The target is the RuvA C-terminal domain protein from Leptospira interrogans.

Target sequence: MSGSSKESSVILTSLLQSPEEMAFSKKRETVILGLVQLGFEEKTASKEVDKVLKIFSSNDPGEIIREILKSL

Starting minibinder sequence: GLRERAAAFLRIFVENDFSSDEMLNLILAFLEFVQDEDDREELLDEFEEVLDEFDGEEAKRVRRAIRRLRRELS

In silico complex, binder last:
């Protein structure tokens, strides 16, 4: 789920998403929401989650949060 | 404070049907982050209060795991 402004790119991406990609996207958004509860701005939370995902190939929300908390 | 915010975070996981393993990993992440023993006890109290609001199997498993952890630490 990119923030792309290209309308046809967004439509195509949505049509090609697997259930697994949609489930992971929802978990990512939920983790970001939880970080906002901790006091993060949404944009900052999104950046921190994506940074961890690039470095660690983890899809476990708890591991993602652990890495973010360590960097504080 | 942090305790209330961490409990809200756990509530979001329960409301979004995360697994008991995912919830436990979140709990453990906060316990690792909060190193003071008295703060950890208060945090676990708050987590149990949140989980008590839910009747799902995953929430029950997490409650049981927390109680087991607290017995082992006492």
């Amino acid at each position: 789920m990119s923030g792309s402004s290209k309308e046809s790119s967004v439509i195509l991406t949505s049509l090609l998403q697997s259930p697994e990609e949609m489930a992971f996207s929802k978990k990512r958004e939920t983790v970001i929401l939880g970080l906002v509860q901790l006091g993060f701005e949404e944009k900052t939370a999104s950046k921190e989650v994506d940074k961890v995902l690039k470095i660690f190939s983890s899809n476990d929300p708890g591991e993602i949060i652990r890495e973010i908390l360590k960097s504080l | 404070g942090l305790r209330e915010r961490a409990a809200a975070f756990l509530r979001i996981f329960v409301e979004n049907d995360f697994s008991s393993d995912e919830m436990l990993n979140l709990i453990l992440a906060f316990l690792e982050f909060v190193q003071d023993e008295d703060d950890r006890e208060e945090l676990l109290d708050e987590f149990e209060e949140v989980l008590d609001e839910f009747d799902g199997e995953e929430a029950k498993r997490v409650r049981r795991a927390i109680r087991r952890l607290r017995r082992e630490l006492s």

All structures and outcomes here are model predictions, and experiments might show different effects on binding.

Problem. How does the starting binder fare with E22L+E32D, both in helix 2?

Solution. The candidate ranks worse. E22 formed a salt bridge with target K27 and lay against P61, while E32 paired with target R66. Leucine has no charge and aspartate has a shorter reach, so both pairings may suffer, but the candidate has no reliable pose to confirm this.

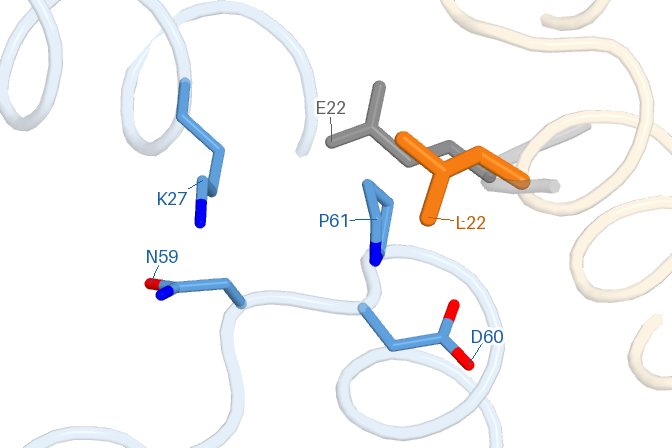
E22L near target K27, D60 and P61, with the old side chain gray, the new one orange and target residues blue. Each close-up shows one of several predicted models, with close polar atoms joined by dashes; a bond that most other predictions lack is treated as absent in the text.

Problem. What does N25S+E32W do in helix 2?

Solution. It scores below the starting binder, which remains the working design. The new binding arrangement is uncertain. Serine may be too short for the hydrogen bond N25 made to target D60, and tryptophan cannot replace the salt bridge to target R66.

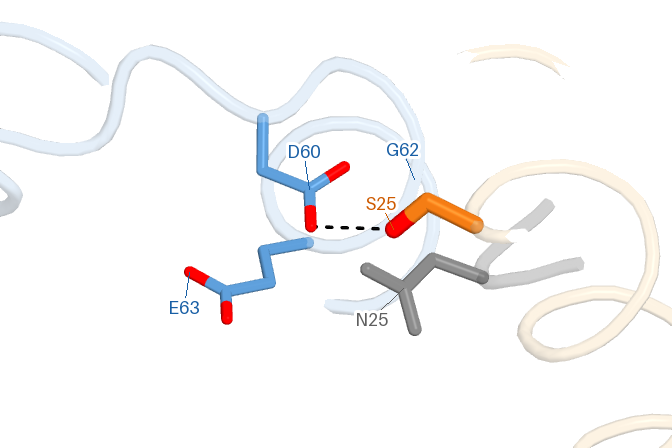
N25S near target D60, G62 and E63.

Problem. How does R5Y+F9Q in helix 1 compare?

Solution. The calculation disfavors it and cannot place it reliably. R5 hydrogen-bonded to the backbone of target L38, and F9 rested on target G34, L35, L38 and I65. Polar glutamine seems a poor match for that hydrophobic patch, though tyrosine may also contribute.

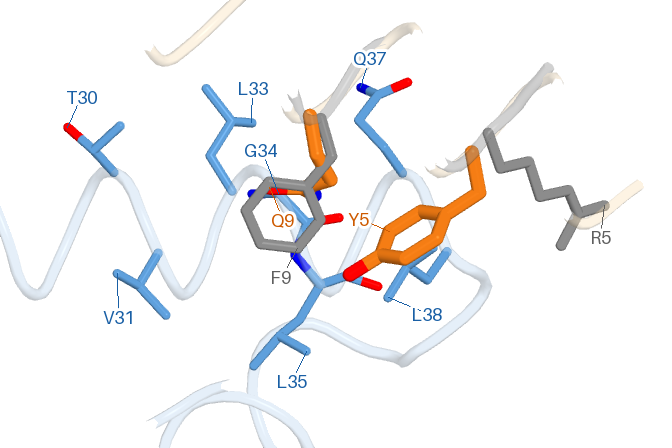
R5Y+F9Q laid onto the earlier pose, near target G34, L35, Q37 and L38.

Problem. What follows from F9E+F18P+E22F, spanning helix 1, the following loop and helix 2?

Solution. This candidate is inferior by the score, with no dependable pose. It puts a charge where F9 met hydrophobic surface, removes the ring that covered target K27, T30 and P61, and gives up E22's salt bridge. Any of these could be responsible.

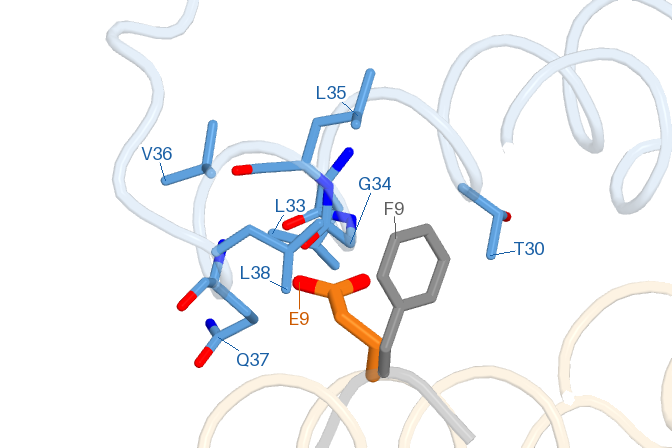
F9E laid onto the earlier pose, near target G34, L35 and L38.

Problem. Does F9Y+I12D in helix 1 change the ranking?

Solution. It ranks worse, and its placement is unresolved. Tyrosine adds a hydroxyl to the ring beside target L38 and I65, while aspartate brings charge where I12 met target L33 and Q37. Burying either polar group would plausibly be costly.

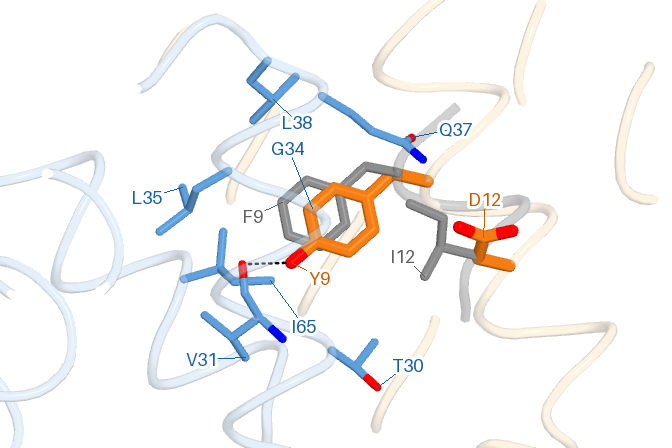
F9Y+I12D near target G34, Q37, L38 and I65.

Problem. How does L2M+E22L, in helices 1 and 2, perform?

Solution. It scores below the working design and yields no trustworthy pose. L2 only grazed target L38, so losing the bridge from E22 to target K27 is the likelier cause, although neither substitution is tested alone.

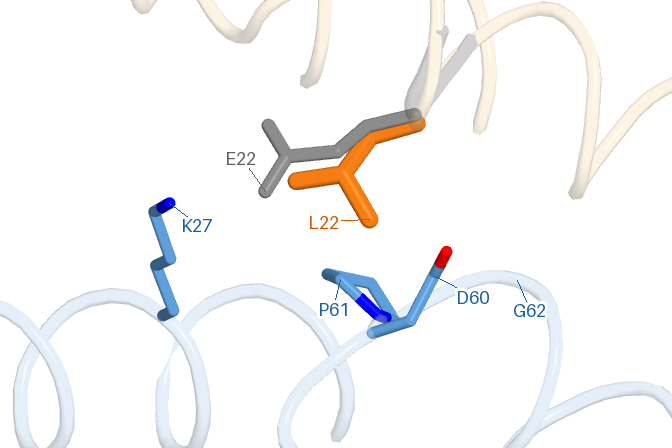
E22L laid onto the earlier pose, near target K27, D60 and P61.

Problem. What about R5E+E22I, also in helices 1 and 2?

Solution. The pair is disfavored by the calculation, and its contacts are uncertain. Glutamate cannot donate R5's hydrogen bond to the target L38 backbone, and isoleucine cannot pair with target K27 as E22 did.

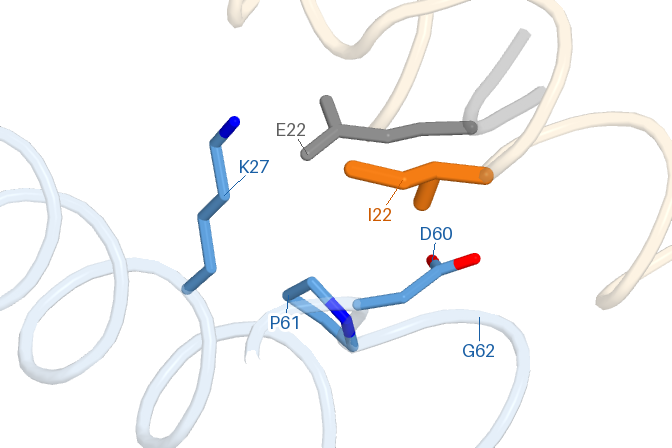
E22I near target K27, D60 and P61.

Problem. Where does A6G+L26F, in helices 1 and 2, rank?

Solution. It ranks worse, without a settled pose. A6 had only marginal contact with target L38, but glycine may loosen the helix. L26 lay against target I65, where a bulkier ring might crowd the interface.

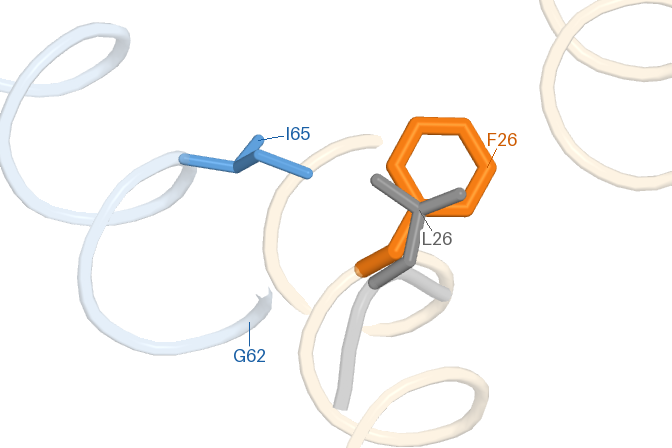
L26F near target G62 and I65.

Problem. How does the binder respond to A6Y+F30N in helices 1 and 2?

Solution. The candidate is inferior by the score and cannot be positioned with confidence. F30 covered target L38 and L69, which small, polar asparagine would probably do poorly. Tyrosine also adds bulk where A6 just brushed target L38.

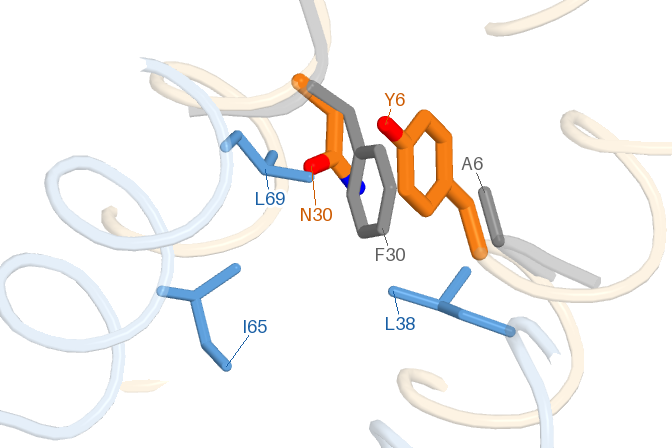
A6Y+F30N laid onto the earlier pose, near target L38, I65 and L69.

Problem. What does F18M do in the loop after helix 1?

Solution. It ranks better and becomes the working design. F18 contacted target K27, T30 and P61, whereas M18 lies along target K26, K27 and T30. Binder D17 gains a salt bridge with target K26, N16 gains a backbone hydrogen bond to the same lysine, and A8 meets target Q37. Flexible methionine may let the loop settle closer to this target helix.

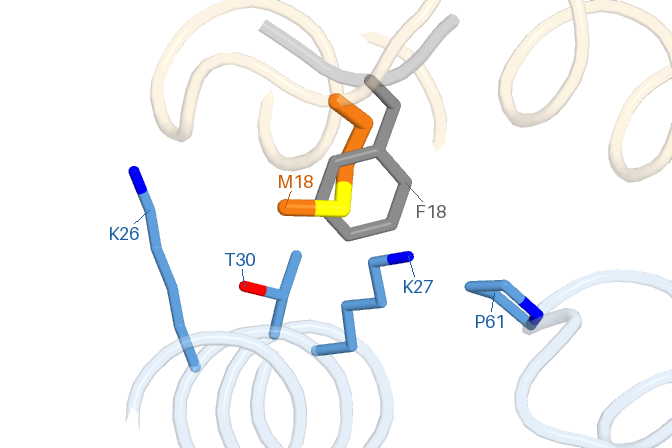
F18M near target K26, K27, T30 and P61.

Problem. How does I12V+D21T, in helices 1 and 2, compare with the F18M design?

Solution. It scores above that design, and both substitutions carry forward. The slightly smaller V12 keeps isoleucine's contacts with target L33 and Q37, and position 21 has no persistent target contact before or after. The contacts do not explain the gain.

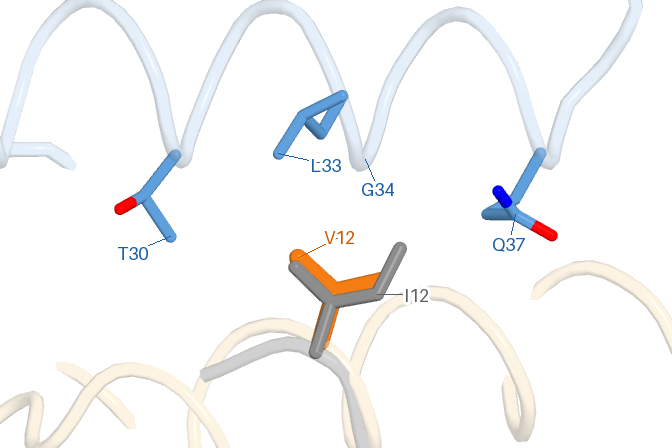
I12V near target T30, L33 and Q37.

Problem. What happens with D17S+N25P, in the loop and helix 2?

Solution. The candidate ranks far worse, with no reliable pose. Serine gives up D17's salt bridge to target K26. Proline cannot donate N25's hydrogen bond to target D60 and may also distort the helix.

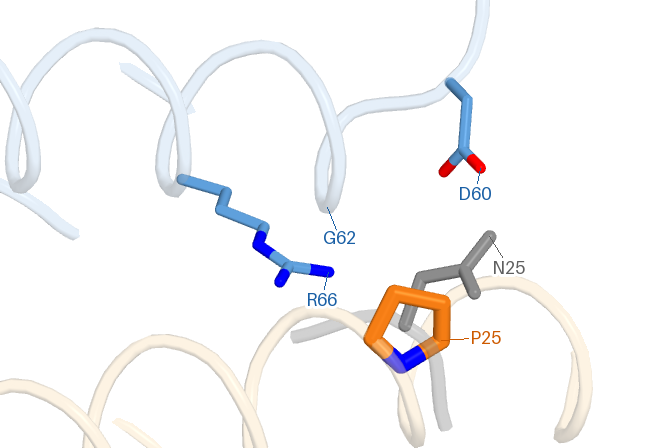
N25P near target D60, G62 and R66.

Problem. How does L26K+F33Q in helix 2 fare?

Solution. It scores far below the working design, and its binding mode is unclear. L26 met target I65, and F33 met target L69 and L72. Charged and polar replacements probably suit these aliphatic partners poorly.

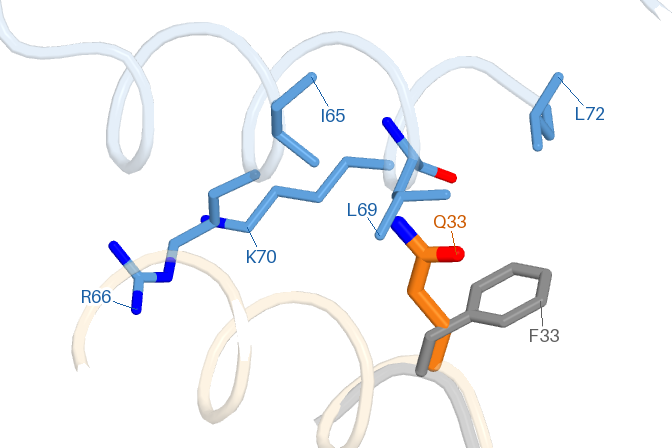
F33Q laid onto the earlier pose, near target I65, L69 and L72.

Problem. What is the effect of R5L+E22Y in helices 1 and 2?

Solution. The calculation strongly disfavors it and finds no convincing arrangement. Leucine cannot make R5's hydrogen bond to the target L38 backbone, and tyrosine lacks E22's charge for target K27. Every candidate replacing E22 has ranked worse, though always with other substitutions present.

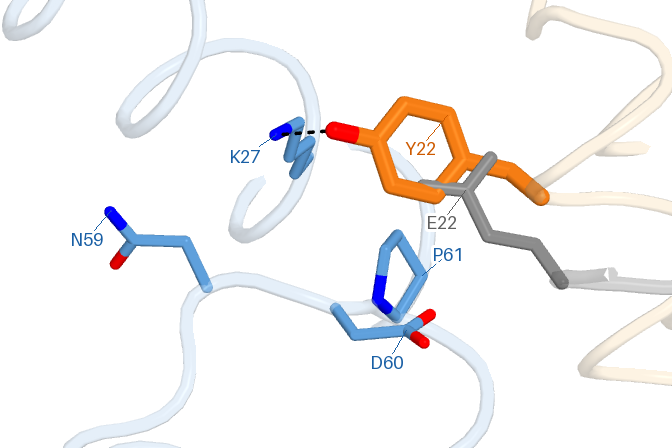
E22Y near target K27, D60 and P61.

Problem. Where does F13W+A29V, in helices 1 and 2, place?

Solution. It is far inferior by the score, with an uncertain pose. F13 fitted against target T30, V31 and P61, and A29 against target R66. Both replacements are larger, so crowding is plausible, and valine is also less suited to a helix than alanine.

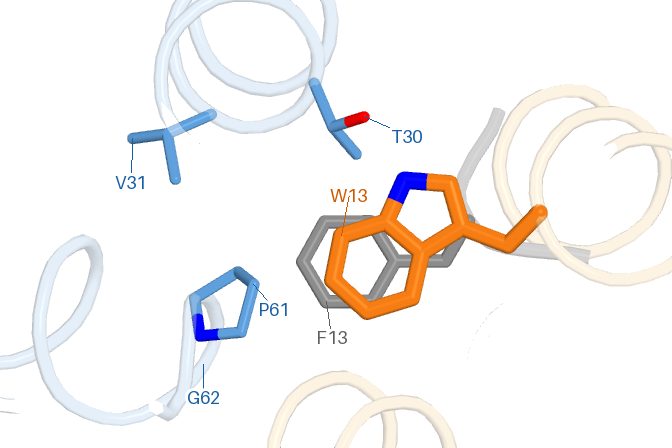
F13W near target T30, V31 and P61.

Problem. What does A8G+L26G+D52A, with one substitution in each of helices 1, 2 and 3, do?

Solution. It is favored by the calculation and becomes the working design. G8 keeps only a faint contact with target Q37, G26 leaves target I65 and just grazes G62, and position 52 has no lasting target contact either way. Binder F13 now reaches target I65, V12 moves from target Q37 to T30, and N16 hydrogen-bonds to T30. R5 loses its packing against target L38, and F9 its contact with target L35.

Removing bulk may let the binder reseat, with F13 taking over from L26. That would fit the poorer results with phenylalanine and lysine at 26, but no substitution here can be credited alone.

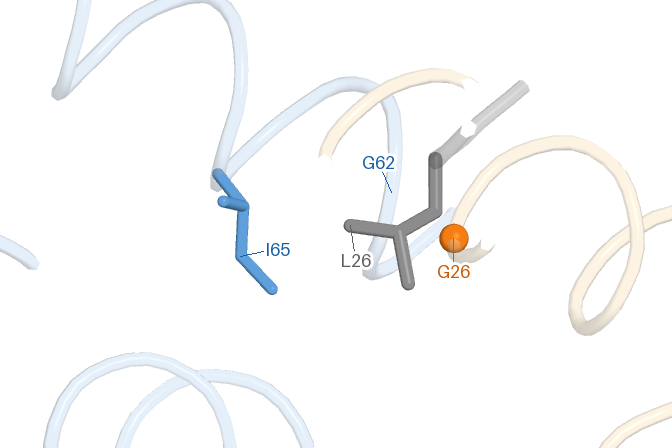
L26G near target G62 and I65.

Problem. How does R5E+V12I in helix 1 compare?

Solution. It ranks worse. E5 loses the hydrogen bond to the target L38 backbone and only skims Q37. I12 touches target T30 and L33 just as valine did, while binder N16 trades its hydrogen bond to T30 for contact with target K26. The lost hydrogen bonds may account for the decline.

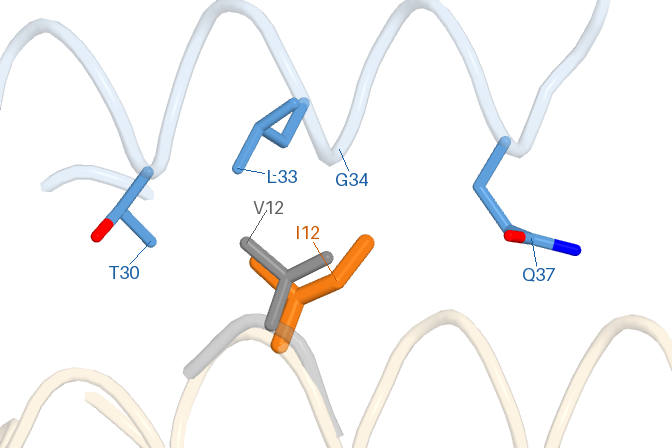
V12I near target T30, L33 and Q37.

Problem. What comes of R5L+F33Y in helices 1 and 2?

Solution. The candidate scores far below the working design. L5 loses the bond to the target L38 backbone, and Y33 keeps target L69 but loses L38. Binder N16 exchanges its hydrogen bond to target T30 for a backbone one with K26, while V12 gains target Q37 and A29 gains R66. These additions apparently fail to offset the looser hold around L38.

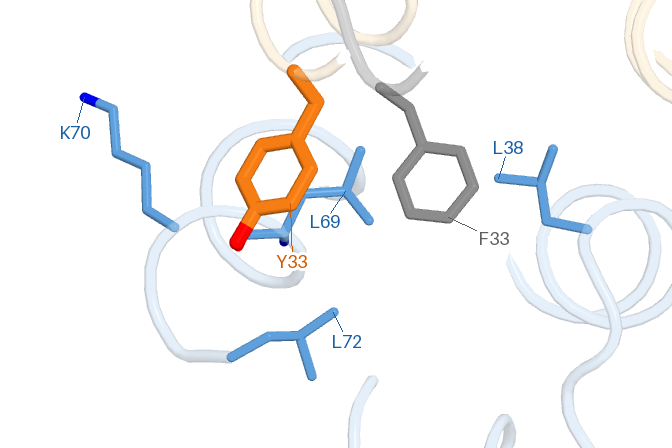
F33Y near target L38, L69 and L72.

Problem. How does N16R+L28D, in helices 1 and 2, perform?

Solution. It is superior by the score, and both substitutions are kept. R16 retains asparagine's hydrogen bond to target T30, extends along target K26, T30 and L33, and adds a salt bridge to E29 and a backbone hydrogen bond to K26. L28 scarcely reached target R66, but D28 forms a salt bridge with it, and binder A29 now rests against it too. Both new charges complement the target, so either or both may contribute.

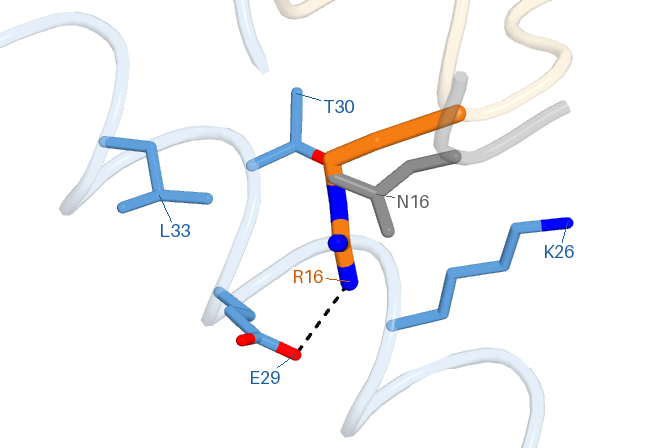
N16R near target K26, E29, T30 and L33.

This last candidate is the best overall. It carries A8G+I12V+N16R+F18M+D21T+L26G+L28D+D52A, ranks far better than the starting binder and has a confidently predicted interface.

Final sequence: GLRERAAGFLRVFVERDMSSTEMLNGIDAFLEFVQDEDDREELLDEFEEVLAEFDGEEAKRVRRAIRRLRRELS

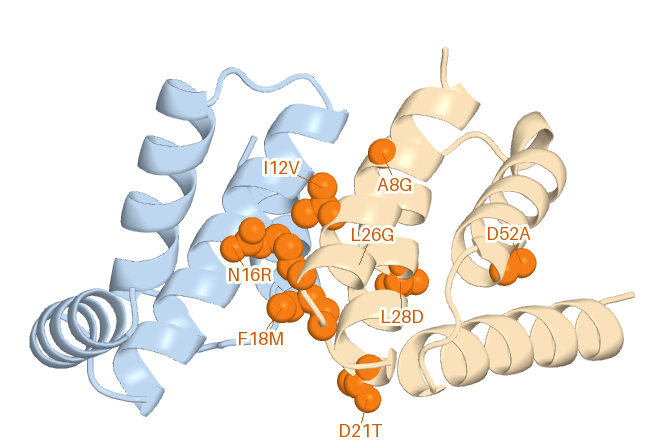
The final complex, with the target pale blue, the binder pale orange and side chains that differ from the start as orange spheres.

For this target, the predictions favor a hydrophobic center. Binder F9, F30 and F33 gather around target L38, with F9 also reaching I65 and F33 reaching L69. F13 covers target T30, P61, G62 and I65. Compact V12 suits target T30 and L33, and flexible M18, the only substitution tested alone, suits the surface around target K26 and K27. Small residues appear to fit at binder positions 26 and 29.

Around that center, the predictions favor complementary polar groups: binder R16 for target E29 and T30, D17 for K26, E22 for K27, N25 for D60, and D28 and E32 for R66. E22 appears worth keeping despite lying near the like charge of target D60. So does R5, since every candidate replacing it ranked worse, although it is not among the final design's contacts.

The calculations argue against polar groups at binder positions 9, 30 and 33, extra bulk at 13, 26 and 29, proline in helix 2, and removal of the salt bridges. Because these changes came in combination, each warning remains an inference.